The binder covered a patch of a UPF0033 domain-containing protein from Pyrobaculum, a surface made largely of loops, with adjoining pieces of helix and strand.

The target sequence was: MSEAVLDEVRRVYVLDLRGYVCPYPQLATVRAMRKLPKGSVLEVITDNPPSCENVPAVARREGGLVEGVYEVERGVWKIVIRV

The starting antibody Fv was: VH: QVQLQQSDAELVKPGASVKISCKASGYTFTKYSMHWVKQKPEQGLEWIGYIFPRNDITKYNEKFKGKATLTADKSSSTAYMQLNSLTSEDSAVYFCKMNNYDYWGQGTTLTVSS VL: DIVMTQSQKFMSTSLGNRVSVTCKASQNVYNALAWFQQKPGQSPKTLIYSATKRDSGVPDRFTGSGSGTDFTLTINNVQSEDLAEYFCQQQWYYPRTFGGGTKLEIK

Co-folded model of the target and the binder:
Amino acid sequence: MSEAVLDEVRRVYVLDLRGYVCPYPQLATVRAMRKLPKGSVLEVITDNPPSCENVPAVARREGGLVEGVYEVERGVWKIVIRV
Amino acid sequence: QVQLQQSDAELVKPGASVKISCKASGYTFTKYSMHWVKQKPEQGLEWIGYIFPRNDITKYNEKFKGKATLTADKSSSTAYMQLNSLTSEDSAVYFCKMNNYDYWGQGTTLTVSS
Amino acid sequence: DIVMTQSQKFMSTSLGNRVSVTCKASQNVYNALAWFQQKPGQSPKTLIYSATKRDSGVPDRFTGSGSGTDFTLTINNVQSEDLAEYFCQQQWYYPRTFGGGTKLEIK
Repeated sequence: MSEAVLDEVRRVYVLDLRGYVCPYPQLATVRAMRKLPKGSVLEVITDNPPSCENVPAVARREGGLVEGVYEVERGVWKIVIRV
Repeated sequence: QVQLQQSDAELVKPGASVKISCKASGYTFTKYSMHWVKQKPEQGLEWIGYIFPRNDITKYNEKFKGKATLTADKSSSTAYMQLNSLTSEDSAVYFCKMNNYDYWGQGTTLTVSS
Repeated sequence: DIVMTQSQKFMSTSLGNRVSVTCKASQNVYNALAWFQQKPGQSPKTLIYSATKRDSGVPDRFTGSGSGTDFTLTINNVQSEDLAEYFCQQQWYYPRTFGGGTKLEIK
């Protein structure tokens, strides 16, 4: 399963899930959140439109704060989660 | 200056296989999925599937599983679609398309004739 | 699979008129709907993405509307270069599916 990678300069964790479709983005996000220290920032990258709703939903259920969903390019979204 | 250049038209006999290429330039090939679309003459469009070149993830329309195989060569920035066990129902124009952006290959006409 | 229905296979109009092409999804596809224009012998061209957003370089006389299951492409002030076939495609579910197309002709 894809793992979040620390961006040492920005001090955020990046989980790049482009190419994957449901339910993988939700499962990978929850798994990443459970491994990260509280207060960490997790950026989830997806090119799967349903993930723009489904990933925020599972992140909130896991106790995270969804700080935003940003379309950084056409059809590519960044979902910012504080664990 | 994004360009998707497809291989030339093919005339083949039933039962043969064909491999259509789509050479990408002007963008980072591994950053976006490459989609394939079938269009029969005077008919609509059918989505075949995609390949995501960074990690070779594929997704197929179930109708085309066993018919189409999608591959990518990162070193040449080229996506491929192989079509097997050809019949007259496979005669069509086939397009590659970069995901979500308006960049299409010029189309490859496949004619399957006895 | 999500069935996309374009109930009008052919439409005839005159230059300068307003026409609407409709597209209905068999299930909710939210706003994940694109409209394409295709002229004979050419690749399709994206007009609208995300149901309502015009692609780069598309004239503002093309507008997309709708969400969920009912979508409309409206062409205002029809020009001669607009004579083409128009397809919708839903992009929420896999397989992505197209409508059957609507051919726009001029009298």

All structures and binding outcomes here came from computation, and nothing was measured. Residues are numbered sequentially along each chain, without an antibody numbering scheme, and binder residues are marked heavy or light.

In the starting model, CDR-H2 lay over target R18, G19 and Y20, while CDR-L3 covered target V21, P49, P50 and E53. Heavy K31, Y32 and Y101 met target E73, and heavy N100 and Y101 joined light Y49 and D55 around target R74. Each mutant was made from, and compared with, the best design so far, called the template.

The bottom line on heavy I57V/light D55E was improved predicted binding. Heavy V57 in CDR-H2 rested on target G19 and Y20 as the isoleucine had, and light E55 in CDR-L2 kept the salt bridge to target R74. Heavy N55 gained contact with target Y20. Lost were the hydrogen bond from heavy Y101 to the target R74 backbone, the light K53 salt bridge to target E71, and light W92's contact with target E53. The longer glutamate may have reached the arginine more comfortably, but neither change was tested alone. Both entered the template.

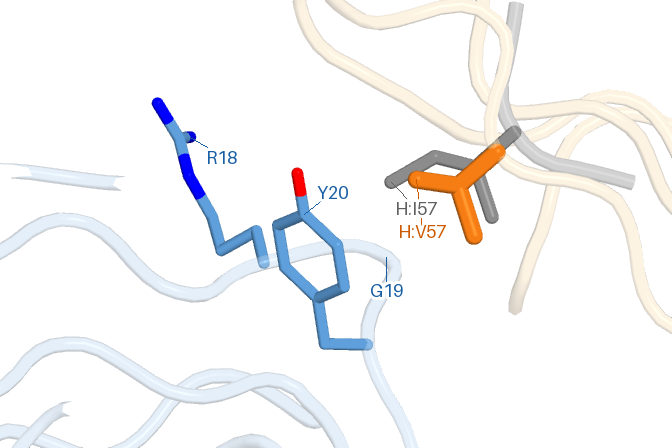
Heavy I57V is shown with target R18, G19 and Y20, with the old side chain in gray, the new one in orange and target residues in blue. The close-ups each come from a single predicted structure, whose polar contacts are dashed; a bond that most other predictions lack is treated as absent in the text.

Adding heavy S33R to the binder was expected to make binding much weaker. This CDR-H1 serine had made no consistent contact with the target, yet with arginine there the complex could not be modelled reliably. A long, positive side chain may not have fitted so close to the interface. The change was dropped.

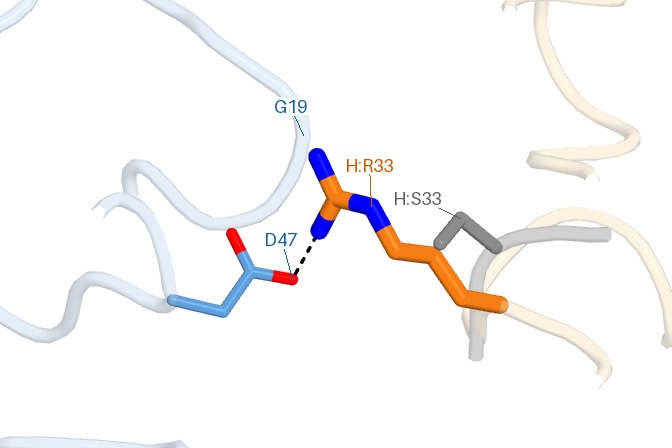
Heavy S33R is shown with target G19 and D47.

The heavy Y32F/light Y49V changes hurt predicted binding badly. Heavy Y32 in CDR-H1 had lain against target E73 and hydrogen-bonded to it, while light Y49, a framework residue, had rested on target R74. The mutant had no dependable binding arrangement. It lacked both a hydroxyl for the glutamate and a ring for the arginine, and this comparison could not separate those losses. The template was kept.

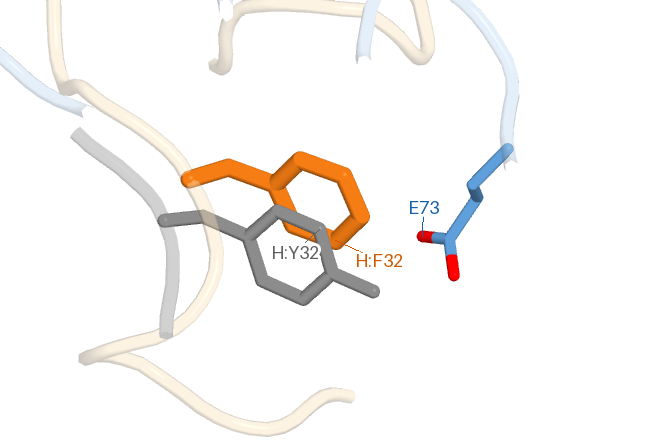
Heavy Y32F is shown with target E73.

For modelled binding to the target, heavy Y32F/light Y30V was essentially inconsequential. Heavy F32 lost the hydrogen bond but stayed against target E73, and light position 30 in CDR-L1 made no lasting contact as either residue. Heavy N55 came away from target Y20. The heavy Y32 hydroxyl thus looked dispensable here, which made light Y49V the likelier cause of the previous loss. Neither change was retained.

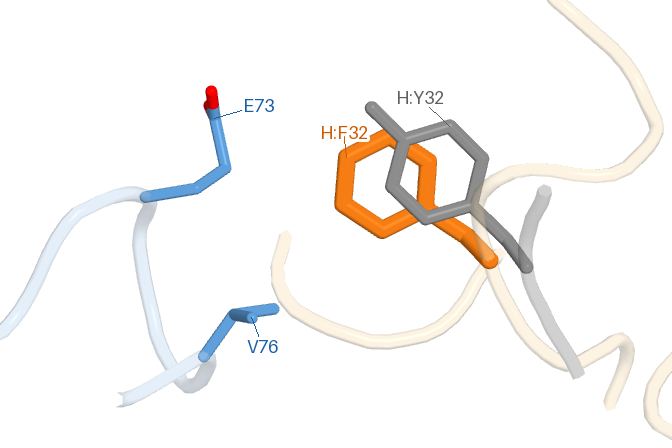
Heavy Y32F is shown with target E73 and V76.

Applied to the template, heavy Y32F/Y50F disfavored predicted binding. Heavy Y50 in CDR-H2 had hydrogen-bonded to the backbone of target G19, whereas phenylalanine only lay against target G19 and V21. Heavy F32, again without its hydrogen bond, now just grazed target E73 and V76. Since heavy Y32F had been tolerated in the previous mutant, the missing bond to the glycine backbone was the likely cost, alone or compounded by the loss at target E73. The pair was discarded.

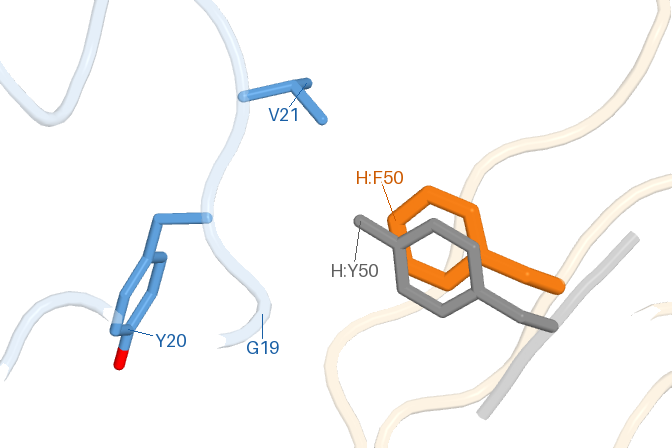
Heavy Y50F is shown with target G19, Y20 and V21.

Due to light Y30H/Q91K, the modelled interaction was reinforced. Light H30 brushed target E53, where the tyrosine had held no steady contact, and light K91 in CDR-L3 skimmed target P49 as the glutamine had. Light W92 regained target E53, while heavy V57 left target G19 and the heavy N100 backbone lost its hydrogen bond to target R74. Added positive charge may have suited the acidic residues of this site, but the contacts did not clearly explain the gain. Both changes were carried forward.

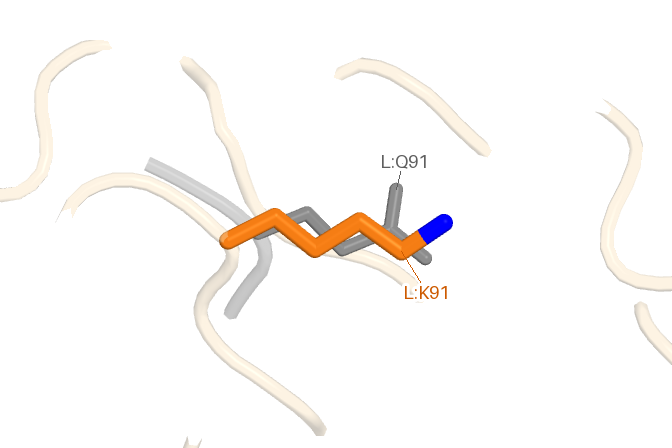
Light Q91K is shown, with no target residue near enough to draw.

The bottom line on heavy N100E/Y101E was far poorer predicted binding. In the template's CDR-H3, heavy N100 had hydrogen-bonded to the backbone of target R74, and heavy Y101 had lain against that arginine. The double glutamate could not be placed on the target with confidence. Acids might seem natural partners for arginine, but target E73 and light E55 were already nearby, so crowded negative charge and the loss of the ring were plausible causes. The template stood.

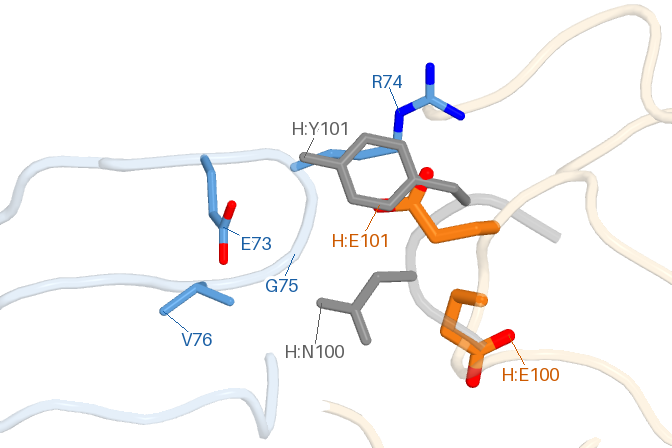
Heavy N100E/Y101E is laid onto the earlier design's pose, with target E73, R74, G75 and V76.

Adding heavy N100G/light W92Y was expected to make binding weaker. Heavy G100 lost the hydrogen bond to the target R74 backbone and hardly reached that residue. Light Y92 in CDR-L3 still covered target P49 and P50, as aromatic rings often do with prolines, but lacked the tryptophan's contact with target E53. Heavy V57 recovered target G19, while heavy Y32 no longer lay against target E73. Either smaller residue could have caused the decline, and neither was kept.

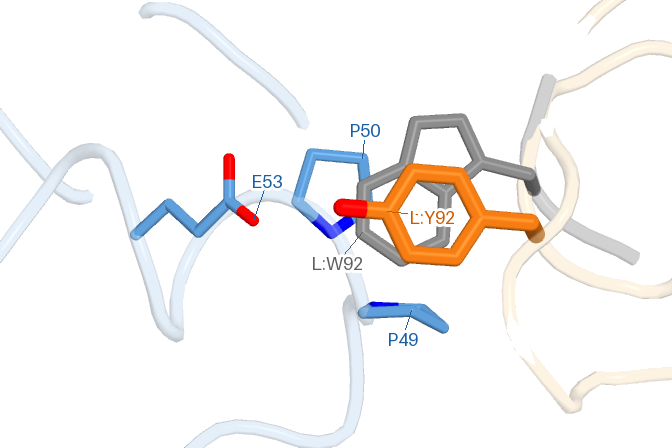
Light W92Y is shown with target P49, P50 and E53.

The heavy R54Q/light Y49T changes severely hurt computed binding. Heavy R54 in CDR-H2 had formed a salt bridge with target D16 and a hydrogen bond to the target R18 backbone, while sitting near that arginine's like charge. Light Y49 had flanked target R74. No reliable complex emerged, and the mutant was set aside. Both mutants with a small, branched residue at light position 49 had now fared very poorly, suggesting a need for the ring, although heavy R54Q could also have contributed.

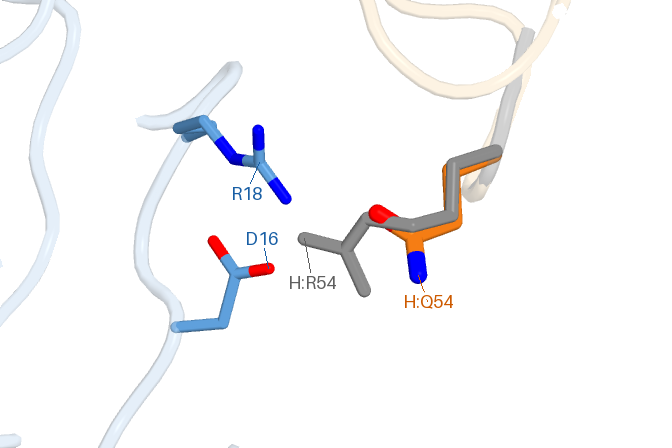
Heavy R54Q is shown with target D16 and R18.

For predicted binding to the target, heavy Y101L/light Y94A was very harmful. Heavy Y101 had leaned on target R74, and light Y94 in CDR-L3 on target V21. Without them, the binder's placement became uncertain. Leucine offers an arginine no flat aromatic face, and alanine covers little of a valine, so either loss may have mattered. Both tyrosines stayed.

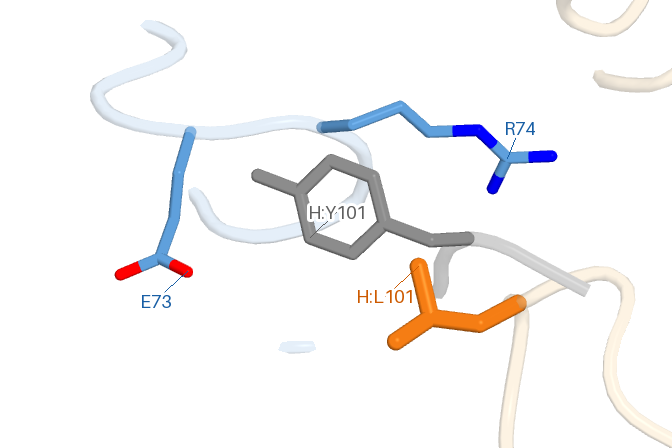
Heavy Y101L is shown with target E73 and R74.

Applied to the template, light E55L strongly disfavored modelled binding. The salt bridge with target R74 gave way to a glancing contact, and heavy N55 lost its hydrogen bond to the target R18 backbone. The return of the light K53 salt bridge with target E71 did not compensate. As a single change, this was the clearest evidence that target R74 favored an acidic partner here. The glutamate remained.

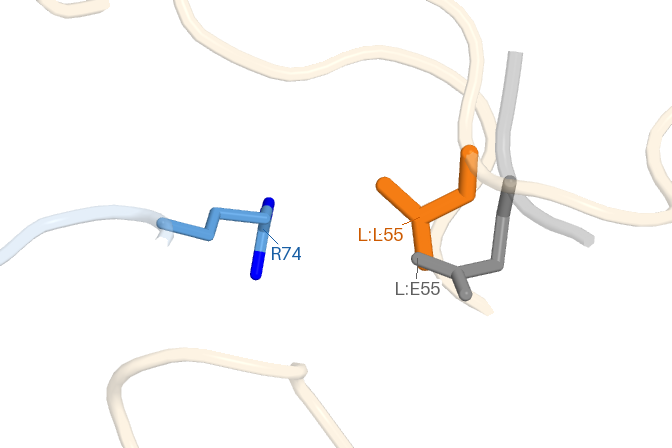
Light E55L is shown with target R74.

With heavy N55Q/light K91Y, the predicted strength of the interaction was largely undisturbed. In CDR-H2, heavy Q55 traded the asparagine's hydrogen bond to the target R18 backbone for one to the target D16 backbone, and settled against target Y20. Light Y91 only skimmed target P49, like the lysine. Heavy N100 gained packing with target R74 and a hydrogen bond to it from its own backbone. The extra contacts brought no clear benefit, and positive charge at light position 91 did not appear essential. The template was unchanged.

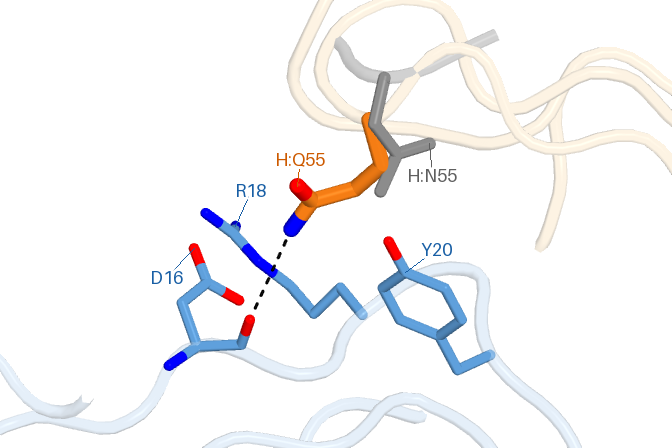
Heavy N55Q is shown with target D16, R18 and Y20.

The bottom line on heavy N100H was poorer computed binding. The asparagine had hydrogen-bonded to the backbone of target R74. Histidine instead bonded to that residue through its own backbone and pressed against target R74 and G75. The added packing apparently did not replace what the compact amide supplied, a reading consistent with the earlier glutamate and glycine mutants. Asparagine was retained.

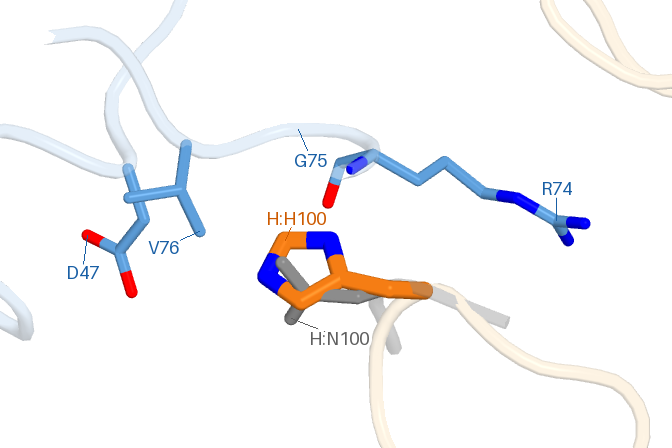
Heavy N100H is shown with target D47, R74, G75 and V76.

Adding heavy K31N was expected to make binding tighter. This CDR-H1 position gave up its salt bridge with target E73 for a faint contact with target R18. Heavy Y50 gained packing against target V21 and heavy N100 against target R74, while heavy N55 lost its bond to the target R18 backbone. Surface salt bridges often contribute little, and removing a positive charge near target R18 may have been worth more. The change joined the template.

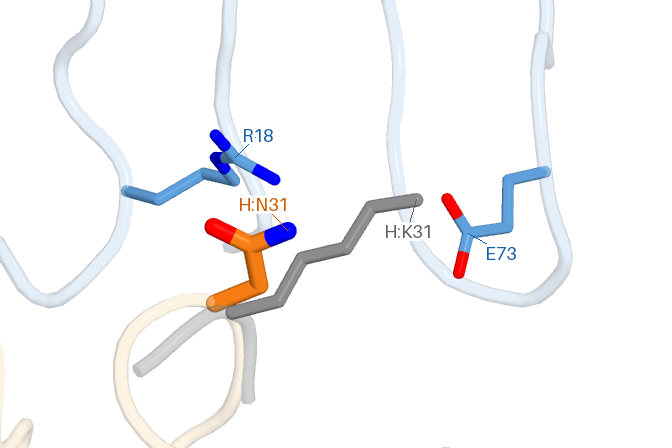
Heavy K31N is shown with target R18 and E73.

The heavy R54G/light Y49F changes helped predicted binding. Heavy G54 made no stable contact, so the salt bridge to target D16 disappeared, but so did the like charge beside target R18. Heavy N31 now lay against target R18 and heavy N55 again bonded to its backbone, although heavy Y50 left target V21. Light F49 stayed against target R74, suggesting that the ring sufficed without its hydroxyl. Relief of repulsion was a plausible but unisolated cause, since heavy R54Q had removed the same charge and fared badly when paired with loss of that ring. Both changes were adopted.

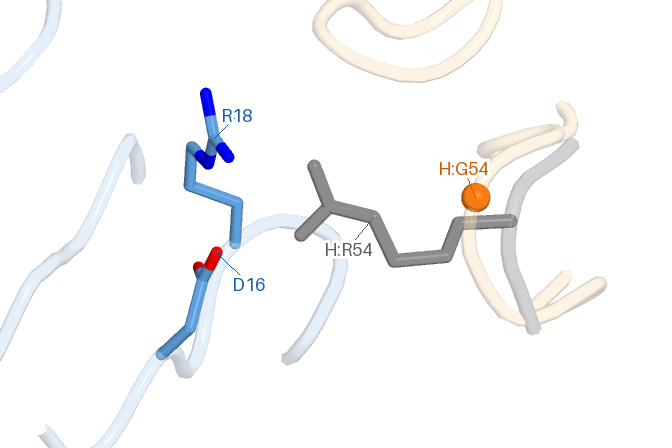
Heavy R54G is shown with target D16 and R18.

For modelled binding to the target, heavy Y32D/F52L was very harmful. Heavy Y32 had packed and hydrogen-bonded with target E73, and heavy F52 in CDR-H2 had covered target R18 and G19. The mutant yielded no trustworthy arrangement. Aspartate probably repelled the target glutamate, and leucine may have covered the loop less well than a flat ring, but their shares were unknown. Neither was kept.

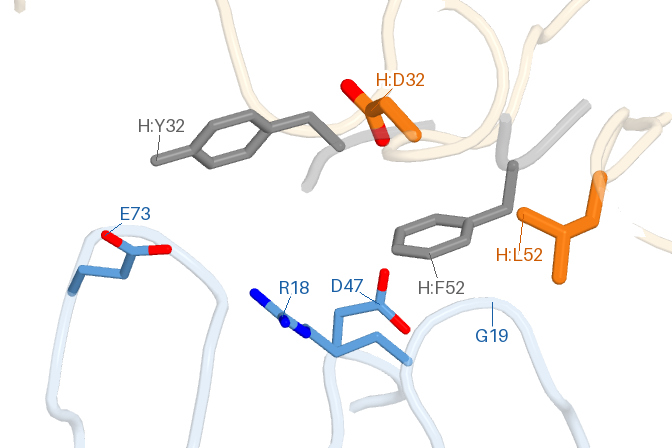
Heavy Y32D/F52L is shown with target R18, G19, D47 and E73.

The best design overall carried heavy K31N/R54G/I57V and light Y30H/Y49F/D55E/Q91K. It was predicted to bind far better than the starting Fv, and its interface was modelled with confidence.

Its sequence was: VH: QVQLQQSDAELVKPGASVKISCKASGYTFTNYSMHWVKQKPEQGLEWIGYIFPGNDVTKYNEKFKGKATLTADKSSSTAYMQLNSLTSEDSAVYFCKMNNYDYWGQGTTLTVSS VL: DIVMTQSQKFMSTSLGNRVSVTCKASQNVHNALAWFQQKPGQSPKTLIFSATKRESGVPDRFTGSGSGTDFTLTINNVQSEDLAEYFCQQKWYYPRTFGGGTKLEIK

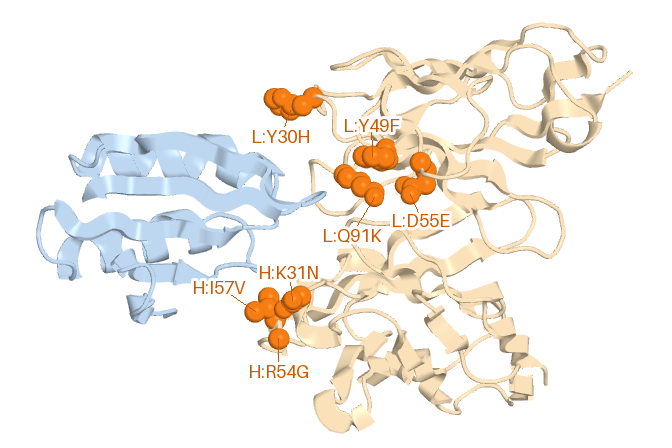
The whole final complex is shown with the target in pale blue, the binder in pale orange and the side chains that differ from the start as orange spheres.

Taken together, the predictions favored a binder that surrounded target R74 with an acid at light position 55, an aromatic ring at light 49, asparagine at heavy 100 and tyrosine at heavy 101. The acid and the asparagine were supported by single changes, the rings only by paired ones. Beside target E73, heavy position 32 appeared to need a ring more than a hydroxyl.

Along target R18 to V21, the favored design used heavy Y50 to bond to the backbone, heavy F52, heavy V57 and light Y94 for packing, and small, uncharged residues at heavy positions 31 and 54. Light W92 covered target P49 and P50, while light positions 30 and 91 and heavy 55 seemed more permissive. The predictions argued against arginine at heavy 33, acids at heavy 32, 100 and 101, and replacing interface rings with small or aliphatic side chains. They also leaned against positive charge near target R18, even where that charge formed a salt bridge of its own.